# Side-chain changes at the interface of a nanobody and a bacterial CoA-binding protein

The target was a bacterial CoA-binding domain-containing protein.

Target sequence: MTNMRYLFEPQSIAVIGASYDTAKIGYKVLENIVLSSYLHKVYPINPRGGEILGLQVFKTLEDINEPIDLAFIVIPAKLVFDAVKRCAEKGVKIALIITSGFSEVGNI

Starting nanobody, numbered sequentially like the target: QVQLQESGGGLVQPGGSLRLSCAASGSTISIYIVGWYRQAPGKQREPVAISYEDGSTAYAEPVKGRFTISRDNAQNKVYLQMNSLKPEDTAVYYCWLDRRGSDKGSWGQGTQVTVSS

All structures and binding outcomes described here were computed, and none was measured.

## CDR3 and the target's R48–E51 loop

Round 1 changed D to V at position 103, in the binder's CDR3. D103 lay against target Y20, R48 and G50, formed a salt bridge with R48 and shared a backbone hydrogen bond with E51. The change was predicted to be detrimental relative to the template (the best design so far, on which each variant was built). No reliable binding geometry emerged, perhaps because a branched, nonpolar side chain suited this polar loop poorly.

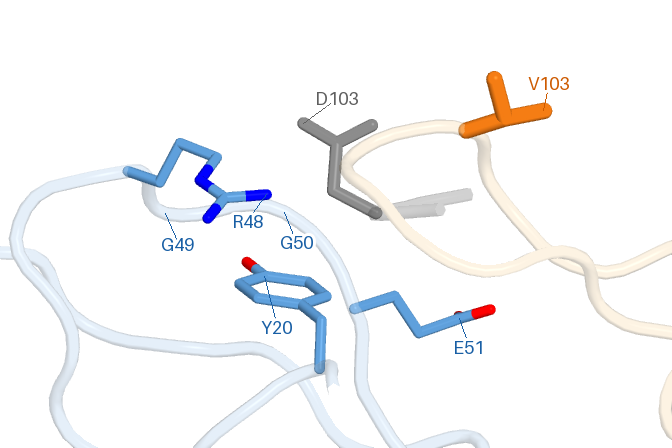
D to V at position 103 near target Y20 and R48–E51, with the old side chain gray, the new one orange and target residues blue. Dashes in these pictures mark polar contacts in a single prediction; the text goes by what most predictions agree on, which may be fewer bonds.

Round 2 changed the same aspartate, the partner of target R48, from D to N. The predicted effect on binding was favorable, and the variant became the template. N103 lost the salt bridge but kept the contacts with target Y20 and G50 and the backbone bond to E51. Shape and polarity apparently mattered more than charge, and the neutral amide may have avoided repulsion from E51.

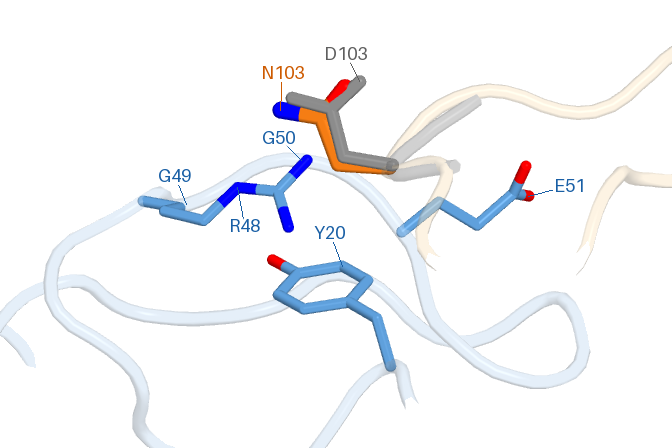
D to N at position 103, with target Y20 and R48–E51.

## The CDR2 flank and the middle of CDR3

Round 3 changed A to K at position 58, where CDR2 only grazed E31 and L35 of a target helix. The variant was predicted to be a much weaker binder than the template. It had no dependable placement, so contacts could not explain the result.

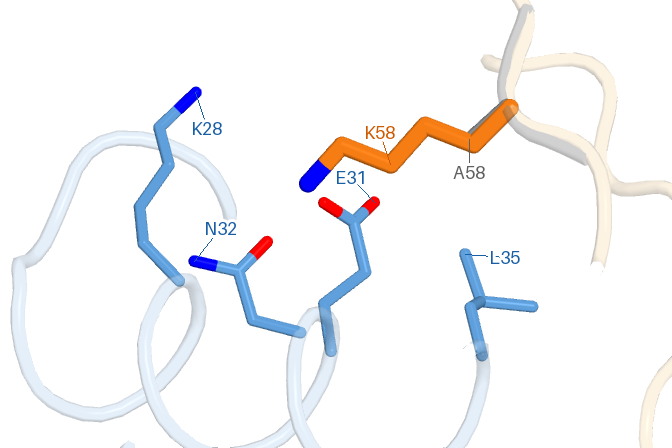
A to K at position 58, overlaid on the template's pose, with target K28, E31, N32 and L35.

Round 4 combined R to Q at position 100 with G to A at position 105, both in CDR3. R100 had formed a salt bridge with target D21 and a hydrogen bond with T22, while G105 had skimmed E51. The pair was predicted to be beneficial and was carried forward. Q100 hydrogen-bonded to both D21 and T22 and rested on T22, while A105 remained marginal to E51. Binder P62 gained contact with target S37, and binder W96 lost contact with target L53. Glutamine may have fitted the loop more closely, or alanine may have stiffened CDR3, but neither could be credited alone.

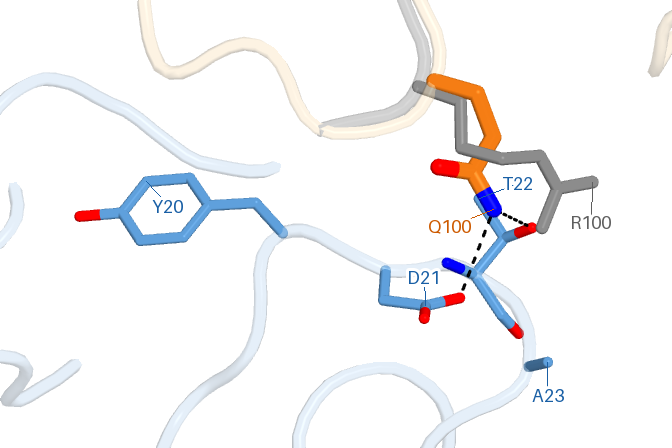
R to Q at position 100, with target Y20, D21, T22 and A23.

Round 5 changed G to N at position 101, whose backbone hydrogen-bonded to the target's Y20 backbone and to R48. The predicted effect was strongly detrimental. The bond to R48 survived, but that to Y20 disappeared, as did a contact between binder N103 and R48 present in this template. The close backbone approach probably depended on glycine's small size or flexibility.

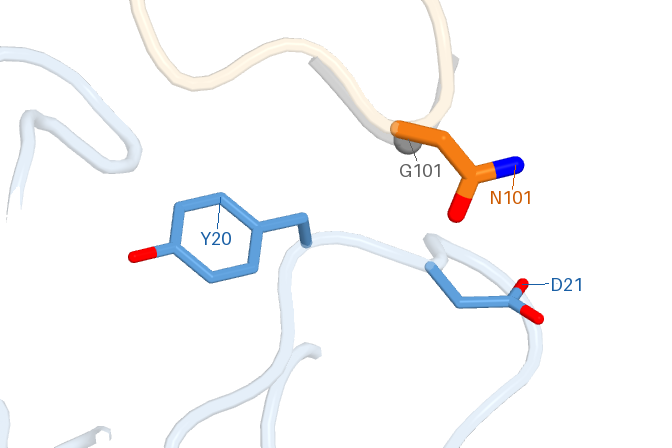
G to N at position 101, with target Y20 and D21.

Round 6 paired I to S at position 50 with A to Y at position 58. These CDR2 residues had made only faint contacts, I50 with target L53 and A58 with E31 and L35. The variant was expected to bind far more weakly than the template, and its position on the target was uncertain. Lost hydrophobic support and added aromatic bulk were both possible causes.

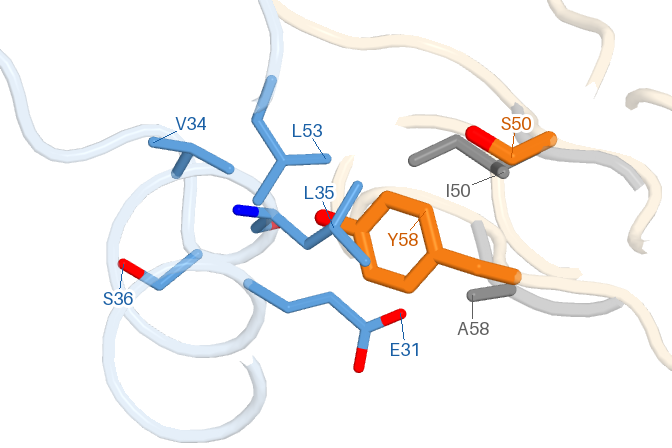
I to S at position 50 and A to Y at position 58, overlaid on the template's pose, with target E31, V34, L35, S36 and L53.

Round 7 changed Y to H at position 59, a CDR2 residue that brushed target L35. This was predicted to be highly detrimental to binding. H59 made the same glancing contact, so the interface offered no explanation. The tyrosine may instead have supported the nanobody's own structure.

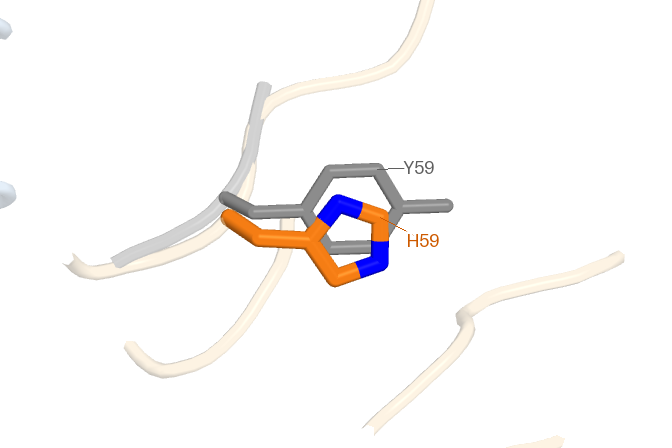
Y to H at position 59, with no target residue near enough to be drawn.

## Target T22, Y27, E31 and the adjoining loops

Round 8 combined Y to T at position 52 with N to D at position 103. Y52, in CDR2, sat against target T22 and Y27 and hydrogen-bonded to Y27 and E31, while N103 met Y20, R48, G50 and the E51 backbone. The predicted effect was sharply unfavorable, and no trustworthy complex was obtained. Threonine probably could not span the tyrosine's contacts, although aspartate had already fared worse than asparagine and may have contributed.

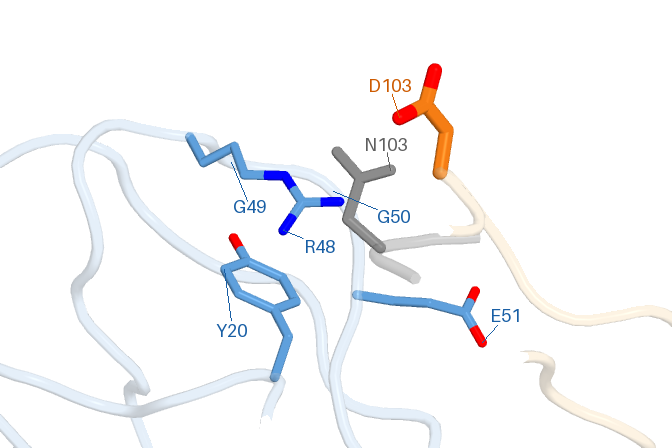
N to D at position 103, overlaid on the template's pose, with target Y20 and R48–E51.

Round 9 changed G to F at position 101, the glycine bonded through its backbone to target Y20 and R48. The variant was predicted to bind much less well than the template and found no convincing placement. Like the asparagine result, this suggested little tolerance for a side chain here.

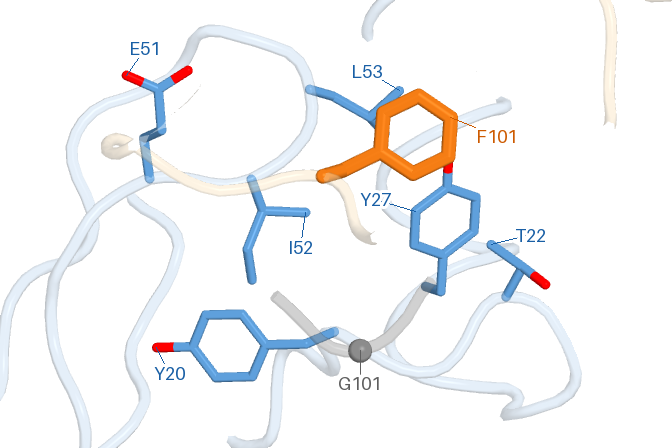
G to F at position 101, overlaid on the template's pose, with target Y20, T22, Y27, E51, I52 and L53.

Round 10 changed Y to W at position 52, replacing the ring that met target T22, Y27 and E31. The change was predicted to harm binding severely, and the binding mode was unresolved. Aromatic character was apparently insufficient, since tryptophan is wider and lacks the terminal hydroxyl.

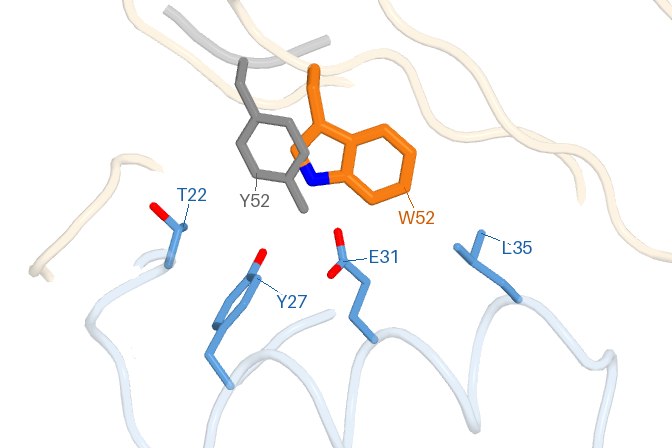
Y to W at position 52, with target T22, Y27, E31 and L35.

Round 11 changed A to H at position 105, which had only just reached target E51. The computed effect was strongly detrimental. H105 pressed against E51 and hydrogen-bonded to it, but binder Q100 lost its bond to target D21, G101 its bond to Y20, and N103 its contact with R48. The larger residue seemed to win a local interaction by displacing the rest of CDR3.

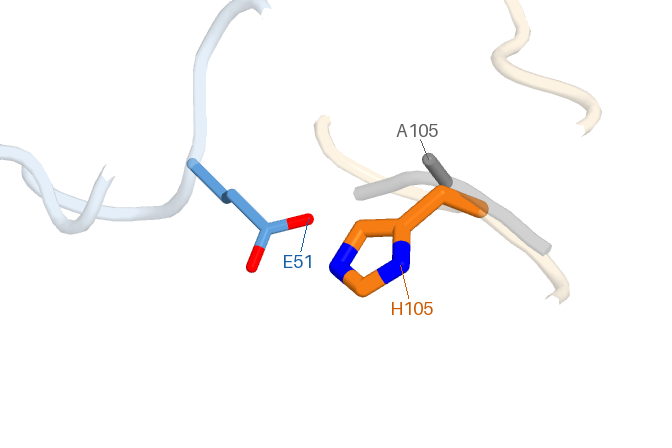
A to H at position 105, with target E51.

Round 12 changed Y to R at position 52, removing the tyrosine's hydrogen bonds to target Y27 and E31. The variant was predicted to be a far weaker binder, and it could not be placed reliably. Arginine might in principle have paired with E31, but its flexible chain probably could not replace a rigid ring against target T22 and Y27.

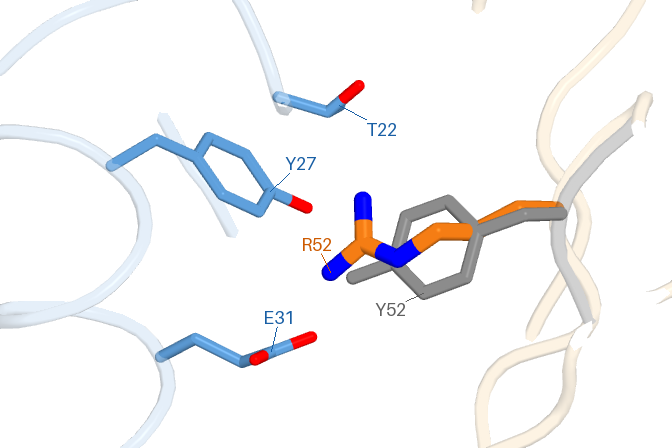
Y to R at position 52, overlaid on the template's pose, with target T22, Y27 and E31.

## The surfaces around target L35 and E51

Round 13 paired Y to I at position 59 with S to F at position 102. Y59 had been peripheral to target L35, and S102, in CDR3, to Y20, R48 and E51. Together the changes were predicted to be very detrimental, with no well-defined complex. Either the loss of tyrosine or crowding within CDR3 could have been responsible.

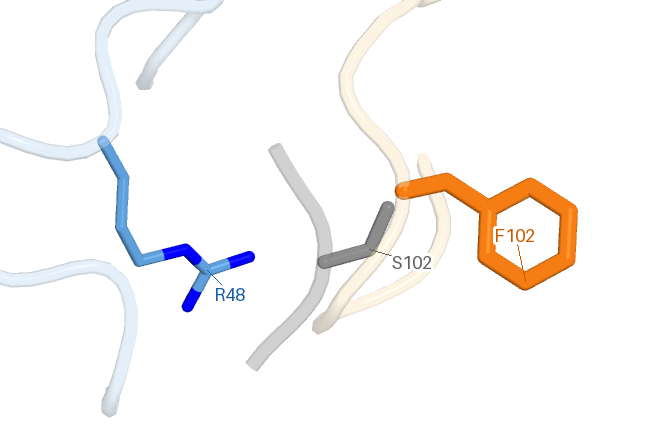
S to F at position 102, with target R48.

Round 14 changed Y to M at position 59, at the edge of the contact with target L35. The predicted effect was strongly unfavorable. M59 still grazed L35, but binder N103 lost target R48, and binder W107 lost a hydrogen bond to E51. These distant losses were consistent with an indirect, structural role for the tyrosine.

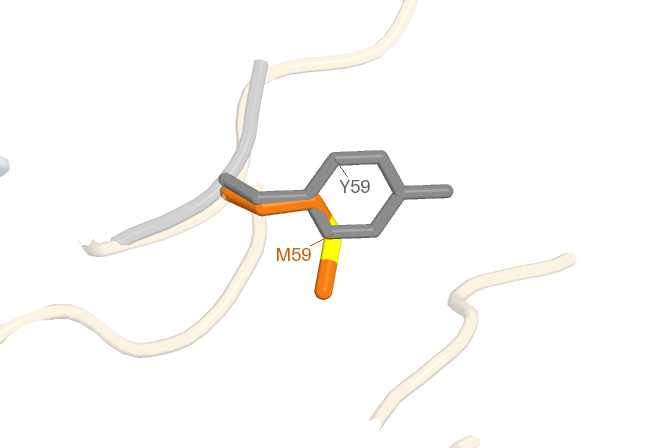
Y to M at position 59, with no target residue near enough to be drawn.

Round 15 combined A to F at position 58 with A to G at position 105. The alanines had lightly touched target E31 and L35, and target E51, respectively. The variant was expected to bind much more weakly than the template and had no credible geometry. The ring may have crowded the helix, or glycine may have loosened CDR3, and the two effects could not be separated.

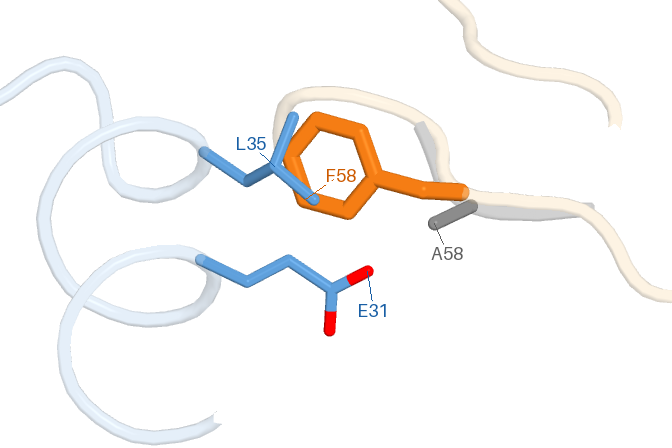
A to F at position 58, overlaid on the template's pose, with target E31 and L35.

Round 16 changed N to T at position 103, which contacted target Y20, R48 and G50 and bonded to the E51 backbone. This was predicted to be detrimental to binding. T103 retained all of these except G50. Threonine, like valine, branches close to the backbone, a shape that probably followed the loop less well.

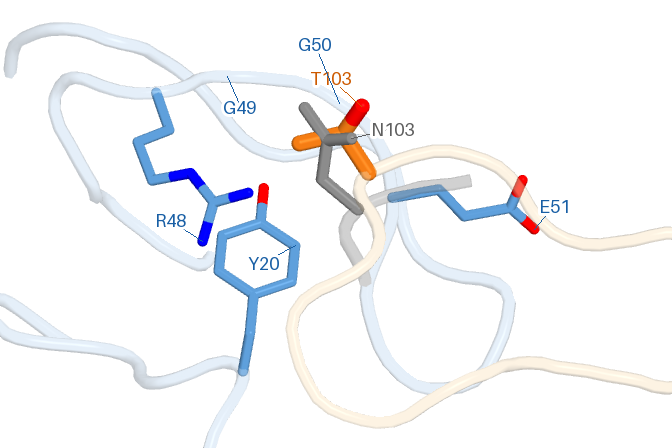
N to T at position 103, with target Y20 and R48–E51.

Round 17 changed Y to L at position 52, again beside target T22, Y27 and E31. The predicted effect was severely detrimental, and no dependable arrangement emerged. Leucine offered hydrophobic surface but no side-chain hydrogen bonds, supporting the inference that this site needed both ring and hydroxyl.

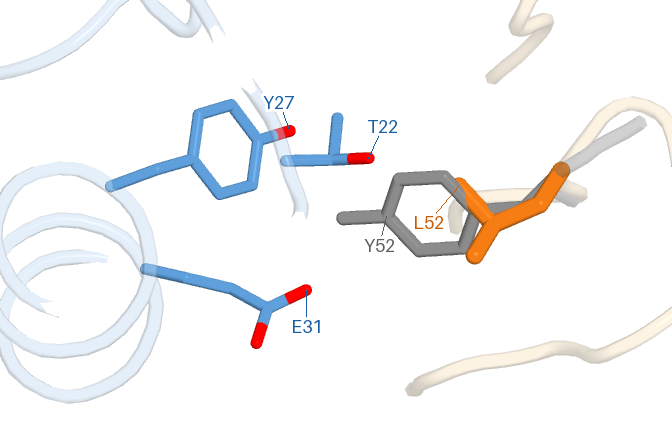
Y to L at position 52, overlaid on the template's pose, with target T22, Y27 and E31.

Round 18 changed A to K at position 58, the light contact with target E31 and L35, now on the template carrying Q100 and A105. The variant was predicted to be the stronger binder and became the template. K58 formed a salt bridge with E31 and lay along L35, plausibly matching its charged tip to the acid and its aliphatic stem to the leucine. The same change had fared much worse in round 3. The intervening CDR3 changes may have steadied the complex, but the contacts did not establish this, and the reversal could partly reflect uncertainty in the predictions.

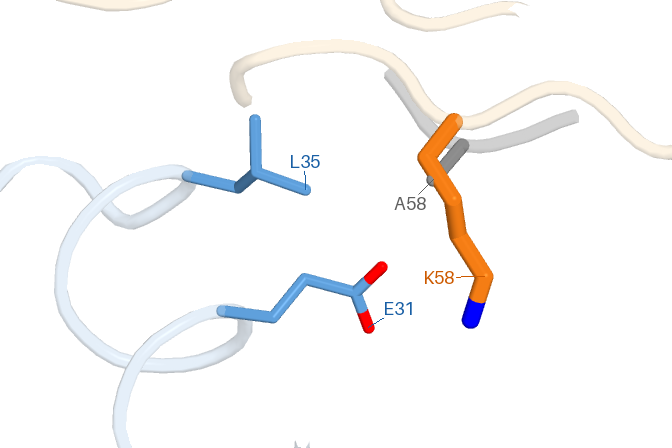
A to K at position 58, with target E31 and L35.

## The assembled interface

The best design carried K58, Q100, N103 and A105. Its interface was modelled with confidence, and it was predicted to bind far better than the starting nanobody.

Final sequence: QVQLQESGGGLVQPGGSLRLSCAASGSTISIYIVGWYRQAPGKQREPVAISYEDGSTKYAEPVKGRFTISRDNAQNKVYLQMNSLKPEDTAVYYCWLDRQGSNKASWGQGTQVTVSS

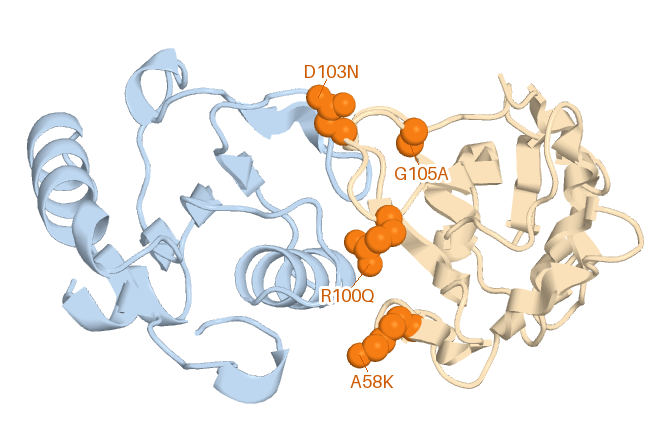
The final complex, with the target pale blue, the binder pale orange and side chains that differ from the start as orange spheres.

Along the target's helical surface, the predictions favored tyrosine at binder position 52, whose ring and hydroxyl engaged T22, Y27 and E31. They also favored lysine at 58 against E31 and L35, though only with Q100 and A105 present. Untested framework residues completed the interface: binder P47 and E61 met target L35, while Y37 and W107, with W96 of CDR3, covered target L53 and G54.

Against the target's loops, the predictions favored a compact CDR3 with neutral, polar contacts: glycine at 101 for backbone bonding to Y20, asparagine at 103 against R48–E51, and glutamine at 100 beside D21 and T22, introduced together with alanine at 105. They disfavored every tested replacement of binder Y52, Y59 and G101, early-branching side chains at 103 and histidine at 105. Aromatic residues at 58 or 102 also fared poorly, although these were only tested alongside other changes.